# Editing a nanobody against a YlxR domain-containing protein

The surface covered by this nanobody lay mainly along the C-terminal helix of its target, a YlxR domain-containing protein from Eubacteriales, and extended onto a neighbouring helix and a strand.

Target sequence: MKKKPQRSCVSCRTVREKKDLLRVVVTPEGDVVYDPSGKMAGRGAYLCPNEECITQELKKAAKLSKGLKKPLTEEEIKALAQSLLGSIKES

Starting nanobody: EVQLVESGGGLVQPGRSLTLSCAASGFTISNAILGWYRQAPGKQRELVAAIIAGFTDYADSVKGRFTISRDNAKNSIYLQMNSLRPEDTALYYCAALSLPSKEPYWGQGTQVTVSS

Structure prediction before any mutation:
């Protein structure tokens, strides 16, 4: 049986199973997006799936920027928010 | 049990307004990504408006006419639709992605018909 990988939330540092966190990725093209699959190529950082952690990083992405090793512009934060919103897909 | 229940649809003339409501039960909307989708006959369902953590976004075709809002105390979201056009005719769905479970939930939909 495979070990369940764990990651810490960049905002609150709580350790959870990887599947229970939101993965944010910087793609090879340089886009900052939500990765619902967990398998997109690029540098990733993780957030708890709760309003407090998400709100803090959407207002000011200091800890998310550290985790991604990339400063985030307001445009990139908006694109991340749009990517999260787009995860409510057609089923 | 998780439920999303839409209301407020109807038949209206072009240029008029409607407000759609979506009442959520079985989860707290403050812990969710929330949106309104619409589907016209023969077309794919499209995102109309969405809200997460106070951040909102809109389809280009509705920008400036539609406003999504949230009332955490009533555990409800709303879509204010102004300056309605015949092309806004569709079945409108409330949708949520629960952040704890990351599971999508959909309402049954409410019909909006914009016609002379």
């Amino acid at each position: 049986m495979k070990k369940k990988p764990q990651r810490s939330c960049v905002s609150c540092r709580t350790v959870r199973e990887k599947k229970d966190l939101l993965r944010v990725v910087v793609t090879p093209e340089g886009d900052v997006v939500y990765d619902p699959s967990g398998k997109m190529a690029g540098r990733g950082a993780y957030l708890c799936p709760n309003e407090e952690c998400i709100t803090q990083e959407l207002k000011k992405a200091a800890k998310l920027s550290k985790g991604l090793k990339k400063p985030l512009t307001e445009e990139e934060i908006k694109a991340l928010a749009q990517s999260l919103l787009g995860s409510i897909k057609e089923s | 049990e998780v439920q999303l229940v839409e209301s407020g649809g109807g038949l209206v003339q072009p240029g008029r307004s409607l407000t759609l409501s979506c009442a959520a039960s079985g989860f707290t909307i403050s812990n969710a990504i929330l949106g309104w989708y619409r589907q016209a006959p023969g077309k794919q369902r499209e995102l109309v408006a969405a809200i997460i953590a106070g951040f909102t976004d809109y389809a280009d075709s509705v920008k400036g006419r539609f406003t999504i809002s949230r009332d955490n105390a009533k555990n409800s979201i709303y879509l204010q639709m102004n300056s309605l056009r015949p092309e806004d005719t569709a079945l409108y769905y409330c949708a949520a992605l629960s952040l704890p479970s990351k599971e999508p939930y959909w309402g049954q939909g409410t019909q909006v018909t914009v016609s002379s």

Numbering runs sequentially along each chain and follows no antibody scheme. At the start, binder Ile33, Ala50, Ile52 and Leu97 covered a hydrophobic patch formed by target Leu84, Leu85 and Ile88. Each variant was built on the best design so far, the current lead, and compared with it. All structures and outcomes here were computed rather than measured, and real binding may differ.

## 1. Ile33Thr

Binder Ile33, in CDR1, rested against target Leu84, Leu85 and Ile88. When it came to Ile33Thr, predicted binding got worse. The model could not place the variant reliably, but a smaller, polar threonine probably covered these hydrophobic side chains poorly.

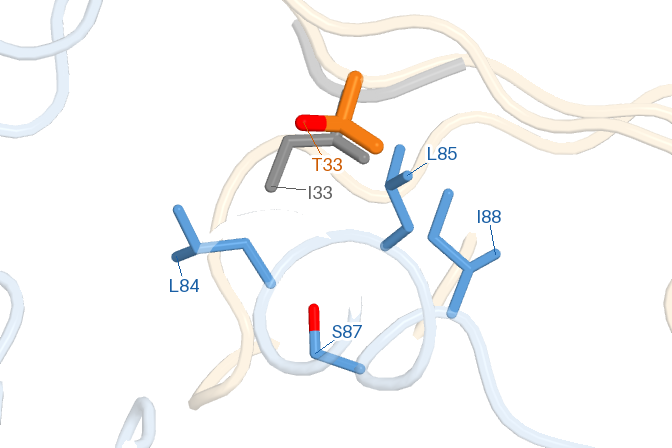
Ile33Thr is overlaid on the earlier pose, with the old side chain gray, the new one orange, and target Leu84, Leu85 and Ile88 blue. Throughout, dashed lines are the polar contacts of just the one model drawn; the discussion ignores those that don't recur across predictions.

## 2. Gly35Asn + Phe55Ile

Binder Gly35 in CDR1 grazed target Ile88, while Phe55 in CDR2 lay against target Ala81. Following these edits, the nanobody was expected to bind less tightly. No dependable pose emerged, and this variant alone could not show which edit was responsible.

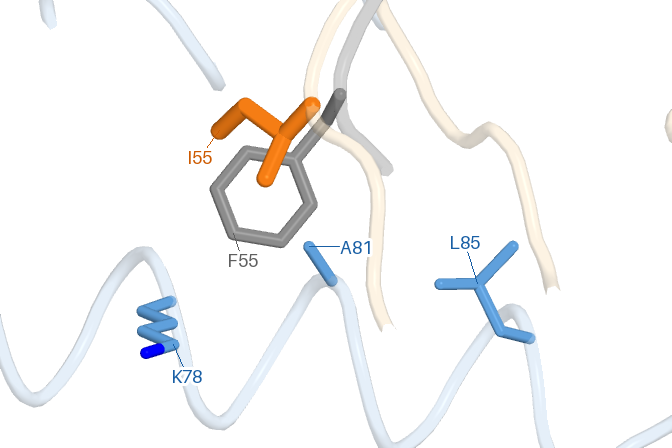
Phe55Ile is overlaid on the earlier pose near target Lys78, Ala81 and Leu85.

## 3. Phe55Leu

Leucine replaced the binder ring that touched target Ala81. With Phe55Leu in place, computed binding was about the same as for the current lead, which was retained. Leu55 kept that contact and added target Leu58, suggesting that an aromatic ring was dispensable here.

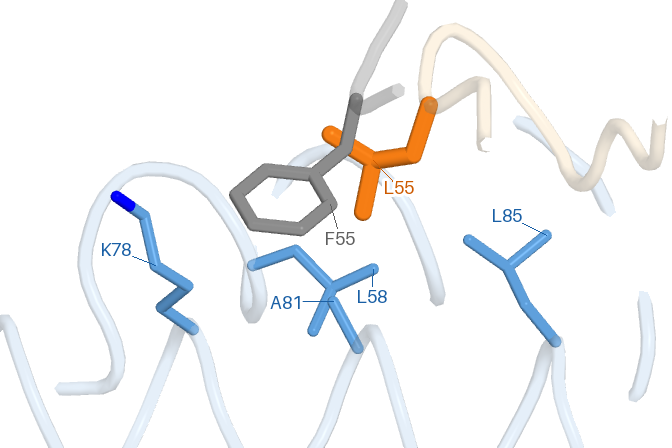
Phe55Leu is shown with target Leu58 and Ala81.

## 4. Ile52Tyr + Leu99Met

Binder Ile52 in CDR2 contacted target Leu84 and Leu85, and Leu99 in CDR3 contacted target Leu22. The variant was predicted to underperform the current lead. Its pose was uncertain. A tyrosine hydroxyl can be costly to bury among leucines, though the flexible methionine may also have contributed.

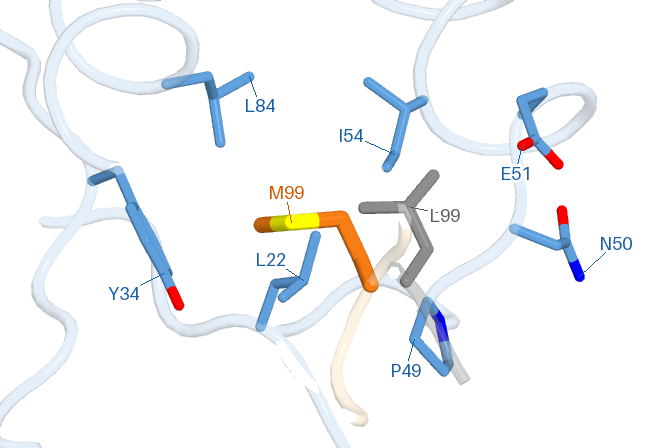
Leu99Met is shown near target Leu22, Tyr34 and Pro49.

## 5. Phe55Ile

Binder Phe55, beside target Ala81, became isoleucine with no accompanying edit. As modelled, this appeared to leave binding unaffected, and it was not kept. Ile55 touched target Leu58 instead of Ala81. That tolerance pointed to Gly35Asn as the likelier problem in variant 2.

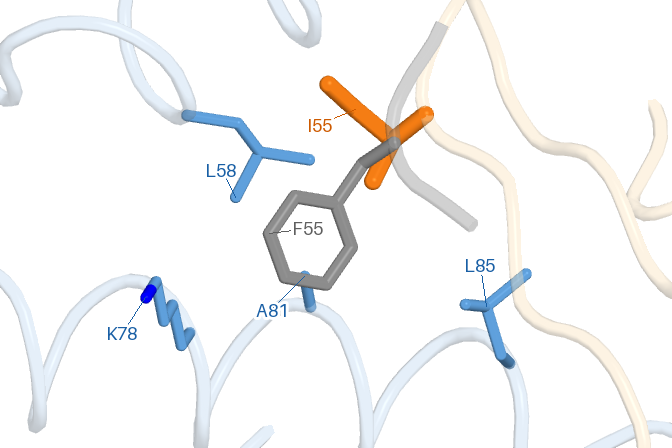
Phe55Ile is shown with target Leu58 and Ala81.

## 6. Ile52Phe

Phenylalanine replaced binder Ile52, which sat against target Leu84 and Leu85. With this edit, predicted binding got better, and the variant became the current lead. Phe52 touched target Ile54 and Leu84, while binder framework residue Leu47 gained contact with target Ile88. The longer, nonpolar side chain probably helped by spanning the two helices.

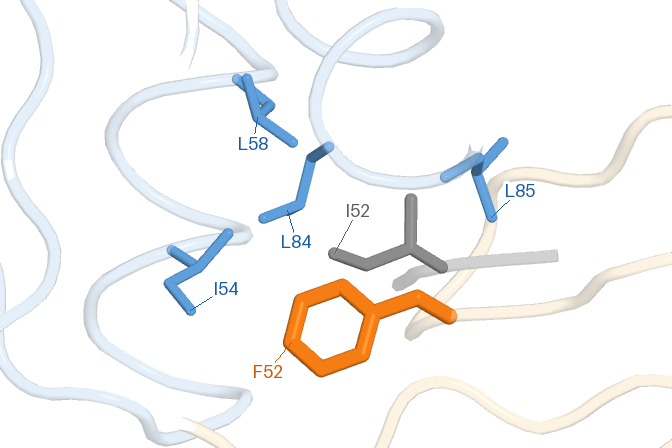
Ile52Phe is shown among target Ile54, Leu58, Leu84 and Leu85.

## 7. Phe52Arg + Pro100Gln

Binder Phe52 bridged target Ile54 and Leu84, and Pro100 in CDR3 met target Asp20 and Pro49. After both edits, the nanobody was expected to bind far less tightly. The model found no convincing arrangement. Placing a charge in a hydrophobic patch was a plausible cause, as was loosening CDR3 by removing a proline.

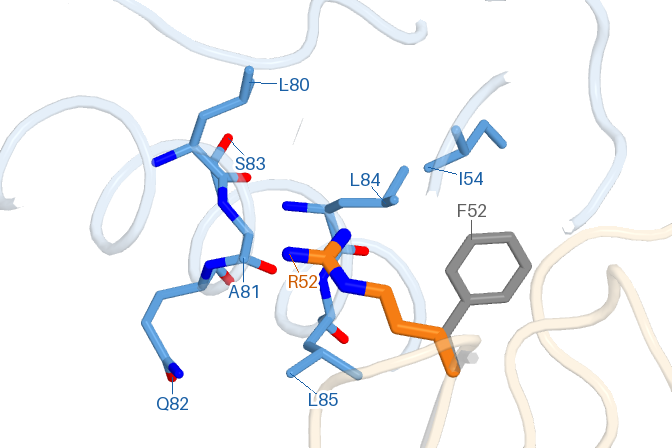
Phe52Arg is overlaid on the earlier pose near target Ile54, Leu84 and Leu85.

## 8. Gly35Arg + Phe52Trp

Both binder Gly35, which brushed target Ile88, and Phe52, against target Ile54 and Leu84, were enlarged. With the pair in place, computed binding was much weaker than for the current lead. No reliable pose resulted, and either bulky side chain could have crowded the target helix.

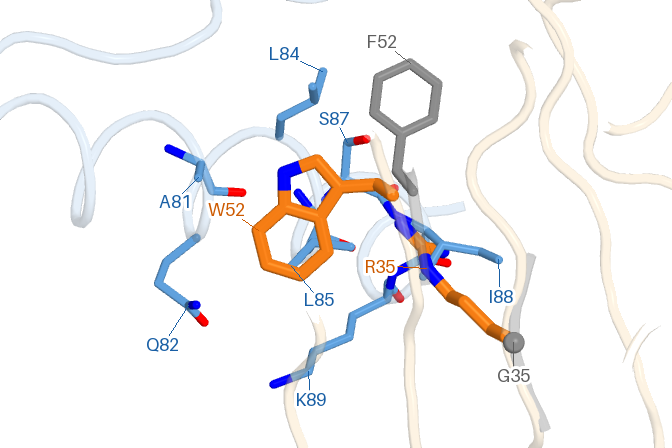
Gly35Arg and Phe52Trp are overlaid on the earlier pose beside target Leu84, Leu85 and Ile88.

## 9. Asp57Glu + Pro104Asp

Binder Asp57 in CDR2 touched target Gln82, and Pro104 in CDR3 touched target Ser91. This variant fell far short of the current lead in predicted binding. Its placement was unresolved. Asp104 might have been repelled near target Glu90, but the longer Glu57 could also have mattered.

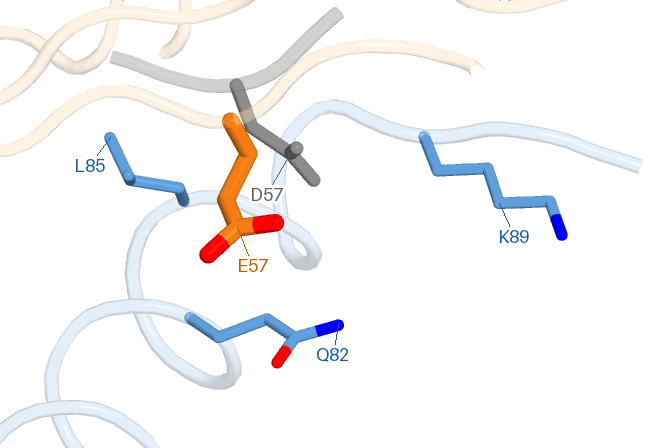
Asp57Glu is shown with target Gln82, Leu85 and Lys89.

## 10. Thr56Tyr + Ala96Tyr

Binder Thr56 in CDR2 lightly touched target Gln82 and Leu85, and Ala96 in CDR3 skimmed target Ile88. Modelled together, the edits appeared to impair binding. The pose shifted, with Tyr96 hydrogen bonding to target Glu51 and Tyr56 finding no steady partner. Binder Tyr37 lost its hydrogen bond to the backbone of target Ile88, and binder Leu47 also left that residue. These losses may have outweighed the gains.

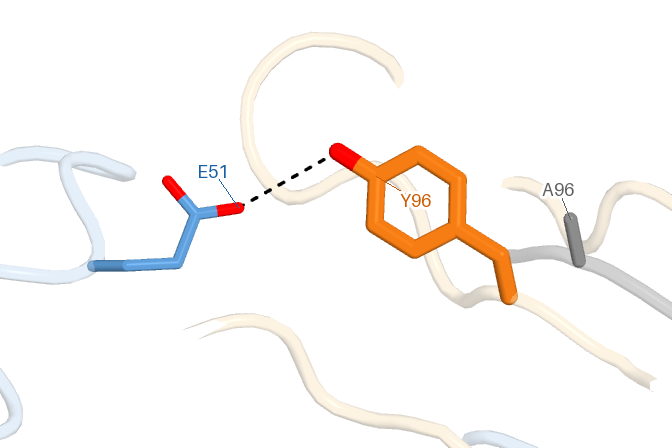
Ala96Tyr is shown with target Glu51.

## 11. Asp57Val

Binder Asp57, next to target Gln82, became a branched, nonpolar valine. In this case, predicted binding got much worse. There was no trustworthy pose to explain the drop, though aspartate may have suited its polar neighbour or supported the shape of CDR2.

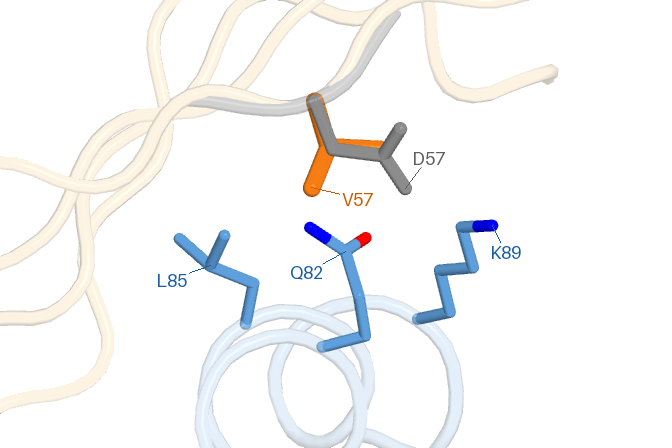
Asp57Val is overlaid on the earlier pose near target Gln82, Leu85 and Lys89.

## 12. Leu99Phe + Pro104Gly

Binder Leu99 lay against target Leu22, and Pro104 against target Ser91. Following these edits, the nanobody was expected to bind about as tightly as the current lead, so neither was kept. Phe99 added target Pro49, but binder Pro100 lost it, and Gly104 scarcely reached target Ser91. Gains and losses may have cancelled.

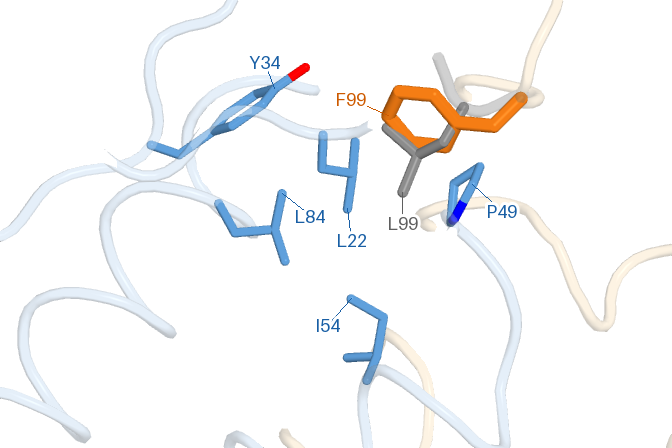
Leu99Phe is shown with target Leu22, Tyr34 and Pro49.

## 13. Phe52Leu + Pro104Phe

Binder Phe52 touched target Ile54 and Leu84, while Pro104 reached target Ser91. With both edits in place, predicted binding was far stronger, making this variant the current lead. Leu52 contacted target Leu84 and Leu85, and Phe104 covered target Ile88 as well as Ser91. Binder Lys102 also gained a hydrogen bond to the backbone of target Lys19. Extra burial of target Ile88 was a plausible benefit, although the edits were not separated here.

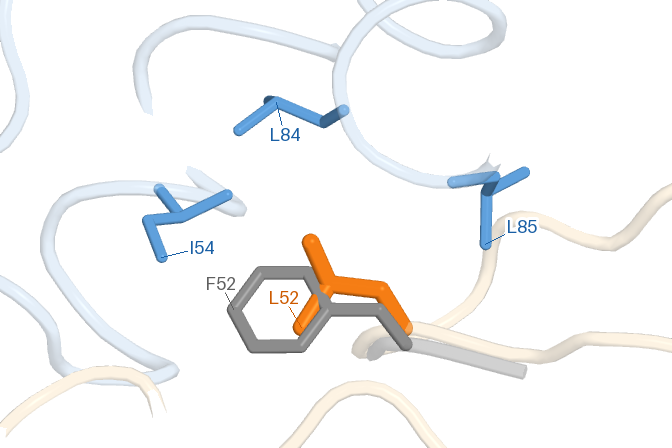
Phe52Leu is shown with target Ile54, Leu84 and Leu85.

## 14. Ala53Leu + Phe104Val

Binder Ala53 in CDR2 met target Thr55, and Phe104 covered target Ile88 and Ser91. The variant was predicted to underperform the current lead. Leu53 added target Glu51 and Ile54, but Val104 no longer reached target Ile88, and binder Asn72 lost a hydrogen bond to target Glu51. Either crowding by Leu53 or the shorter reach of Val104 could have been responsible.

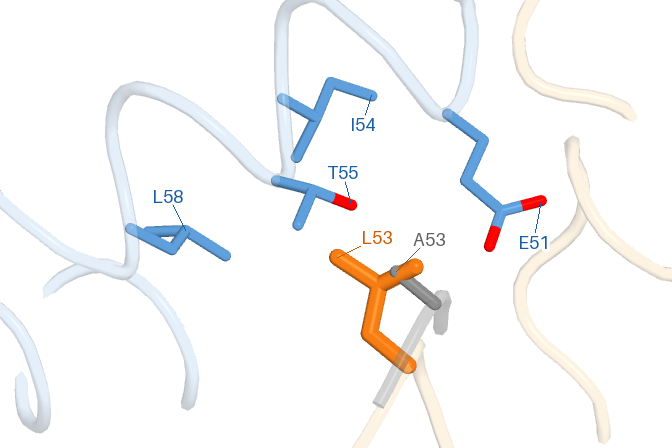
Ala53Leu is shown with target Glu51, Ile54 and Thr55.

## 15. Leu52Phe + Gly54Asp

Binder Leu52 rested on target Leu84 and Leu85, while its CDR2 neighbour Gly54 had no steady contact. In the model, these edits appeared to enhance binding, and both entered the current lead. Phe52 touched target Glu51, Ile54 and Leu84, and Asp54 formed a salt bridge with target Lys59. Both broader packing and charge pairing may have helped.

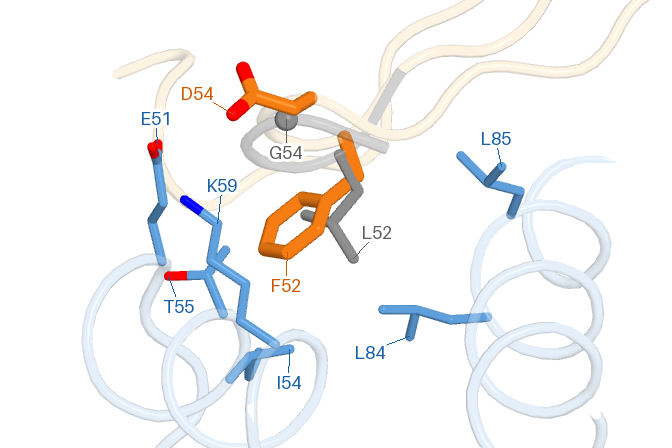
Leu52Phe and Gly54Asp are shown with target Glu51, Ile54, Lys59 and Leu84.

## 16. Phe52Leu

Binder Phe52, against target Glu51, Ile54 and Leu84, returned to leucine. For this single edit, predicted binding got worse. Leu52 reached only target Leu84 and Leu85, supporting the idea that phenylalanine linked the two helices. The result also implied that Pro104Phe had driven the gain in variant 13.

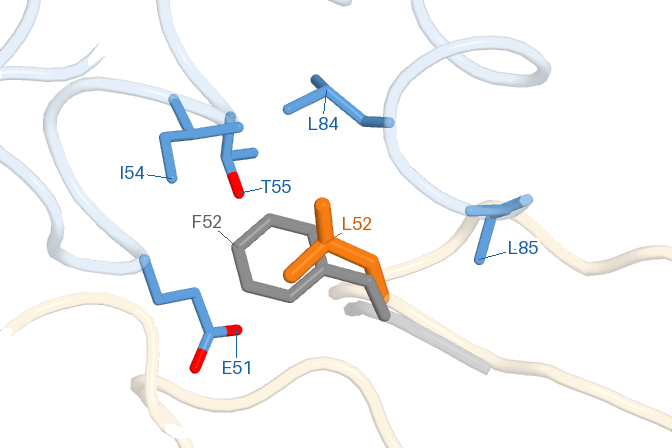
Phe52Leu is shown with target Glu51, Ile54, Leu84 and Leu85.

## 17. Ala95Trp

Binder Ala95, at the base of CDR3, made glancing contact with target Ile88. Following Ala95Trp, the nanobody was expected to bind much less tightly. The model settled on no clear pose, perhaps because there was too little room for so large a ring.

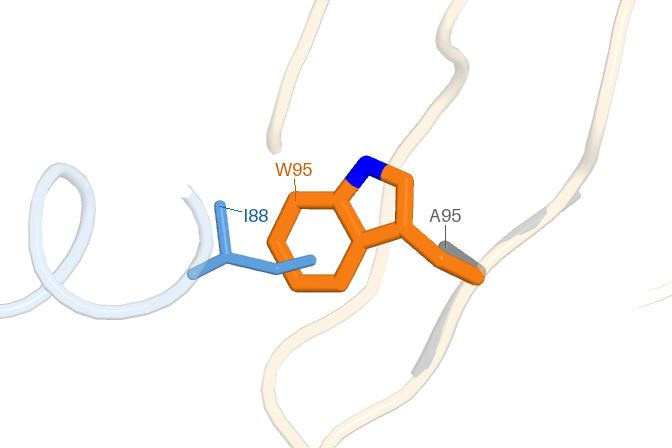
Ala95Trp is overlaid on the earlier pose beside target Ile88.

## 18. Phe104Glu

Glutamate replaced binder Phe104, which lay over target Ile88 and Ser91. With Phe104Glu in place, computed binding was far weaker than for the current lead. Glu104 still touched target Ile88 but lost Ser91, and binder Leu47 parted from target Ile88 and Lys89. A carboxylate was probably a poor partner for isoleucine, especially near target Glu90.

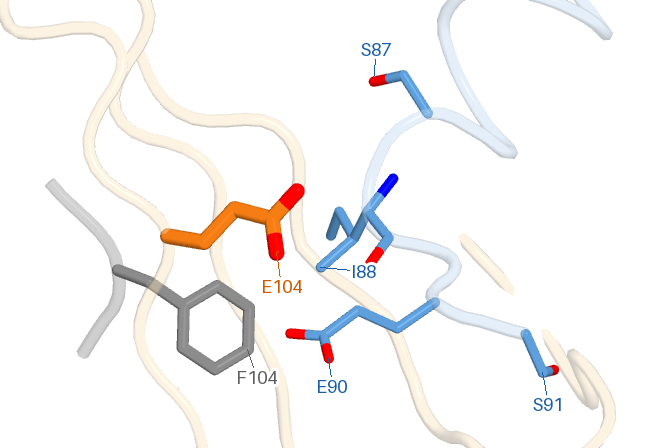
Phe104Glu is shown with target Ile88, Glu90 and Ser91.

## The final design

The best design was variant 15, which differed from the start by Ile52Phe + Gly54Asp + Pro104Phe. It was predicted to bind far better than the starting nanobody, and its interface was modelled with confidence.

Final nanobody: EVQLVESGGGLVQPGRSLTLSCAASGFTISNAILGWYRQAPGKQRELVAAIFADFTDYADSVKGRFTISRDNAKNSIYLQMNSLRPEDTALYYCAALSLPSKEFYWGQGTQVTVSS

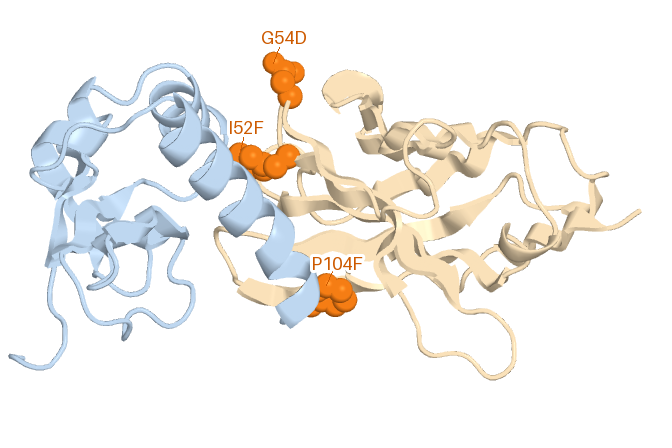
The final complex is shown with the target pale blue, the binder pale orange, and side chains that differ from the start as orange spheres.

## What this target wants from a binder

The predictions favored hydrophobic cover over target Leu84, Leu85 and Ile88. On the binder, that meant isoleucine at 33, phenylalanine at 52 to reach across to target Ile54, and phenylalanine at 104, accompanied by Leu47 and Leu97. Binder position 55 was more forgiving, accepting phenylalanine, leucine or isoleucine.

Around this core, the favored design kept binder Asp57 beside target Gln82, and binder Tyr37 and Lys102 hydrogen bonded to the target backbone. Salt bridges joined binder Arg70 to target Glu51 and binder Asp54 to target Lys59, although neither bridge's contribution was isolated.

The predictions disfavored threonine at binder position 33, valine at 57, tryptophan at 95 and glutamate at 104. Paired edits also argued, less directly, against enlarging binder Gly35 or putting a polar, charged or oversized side chain at 52.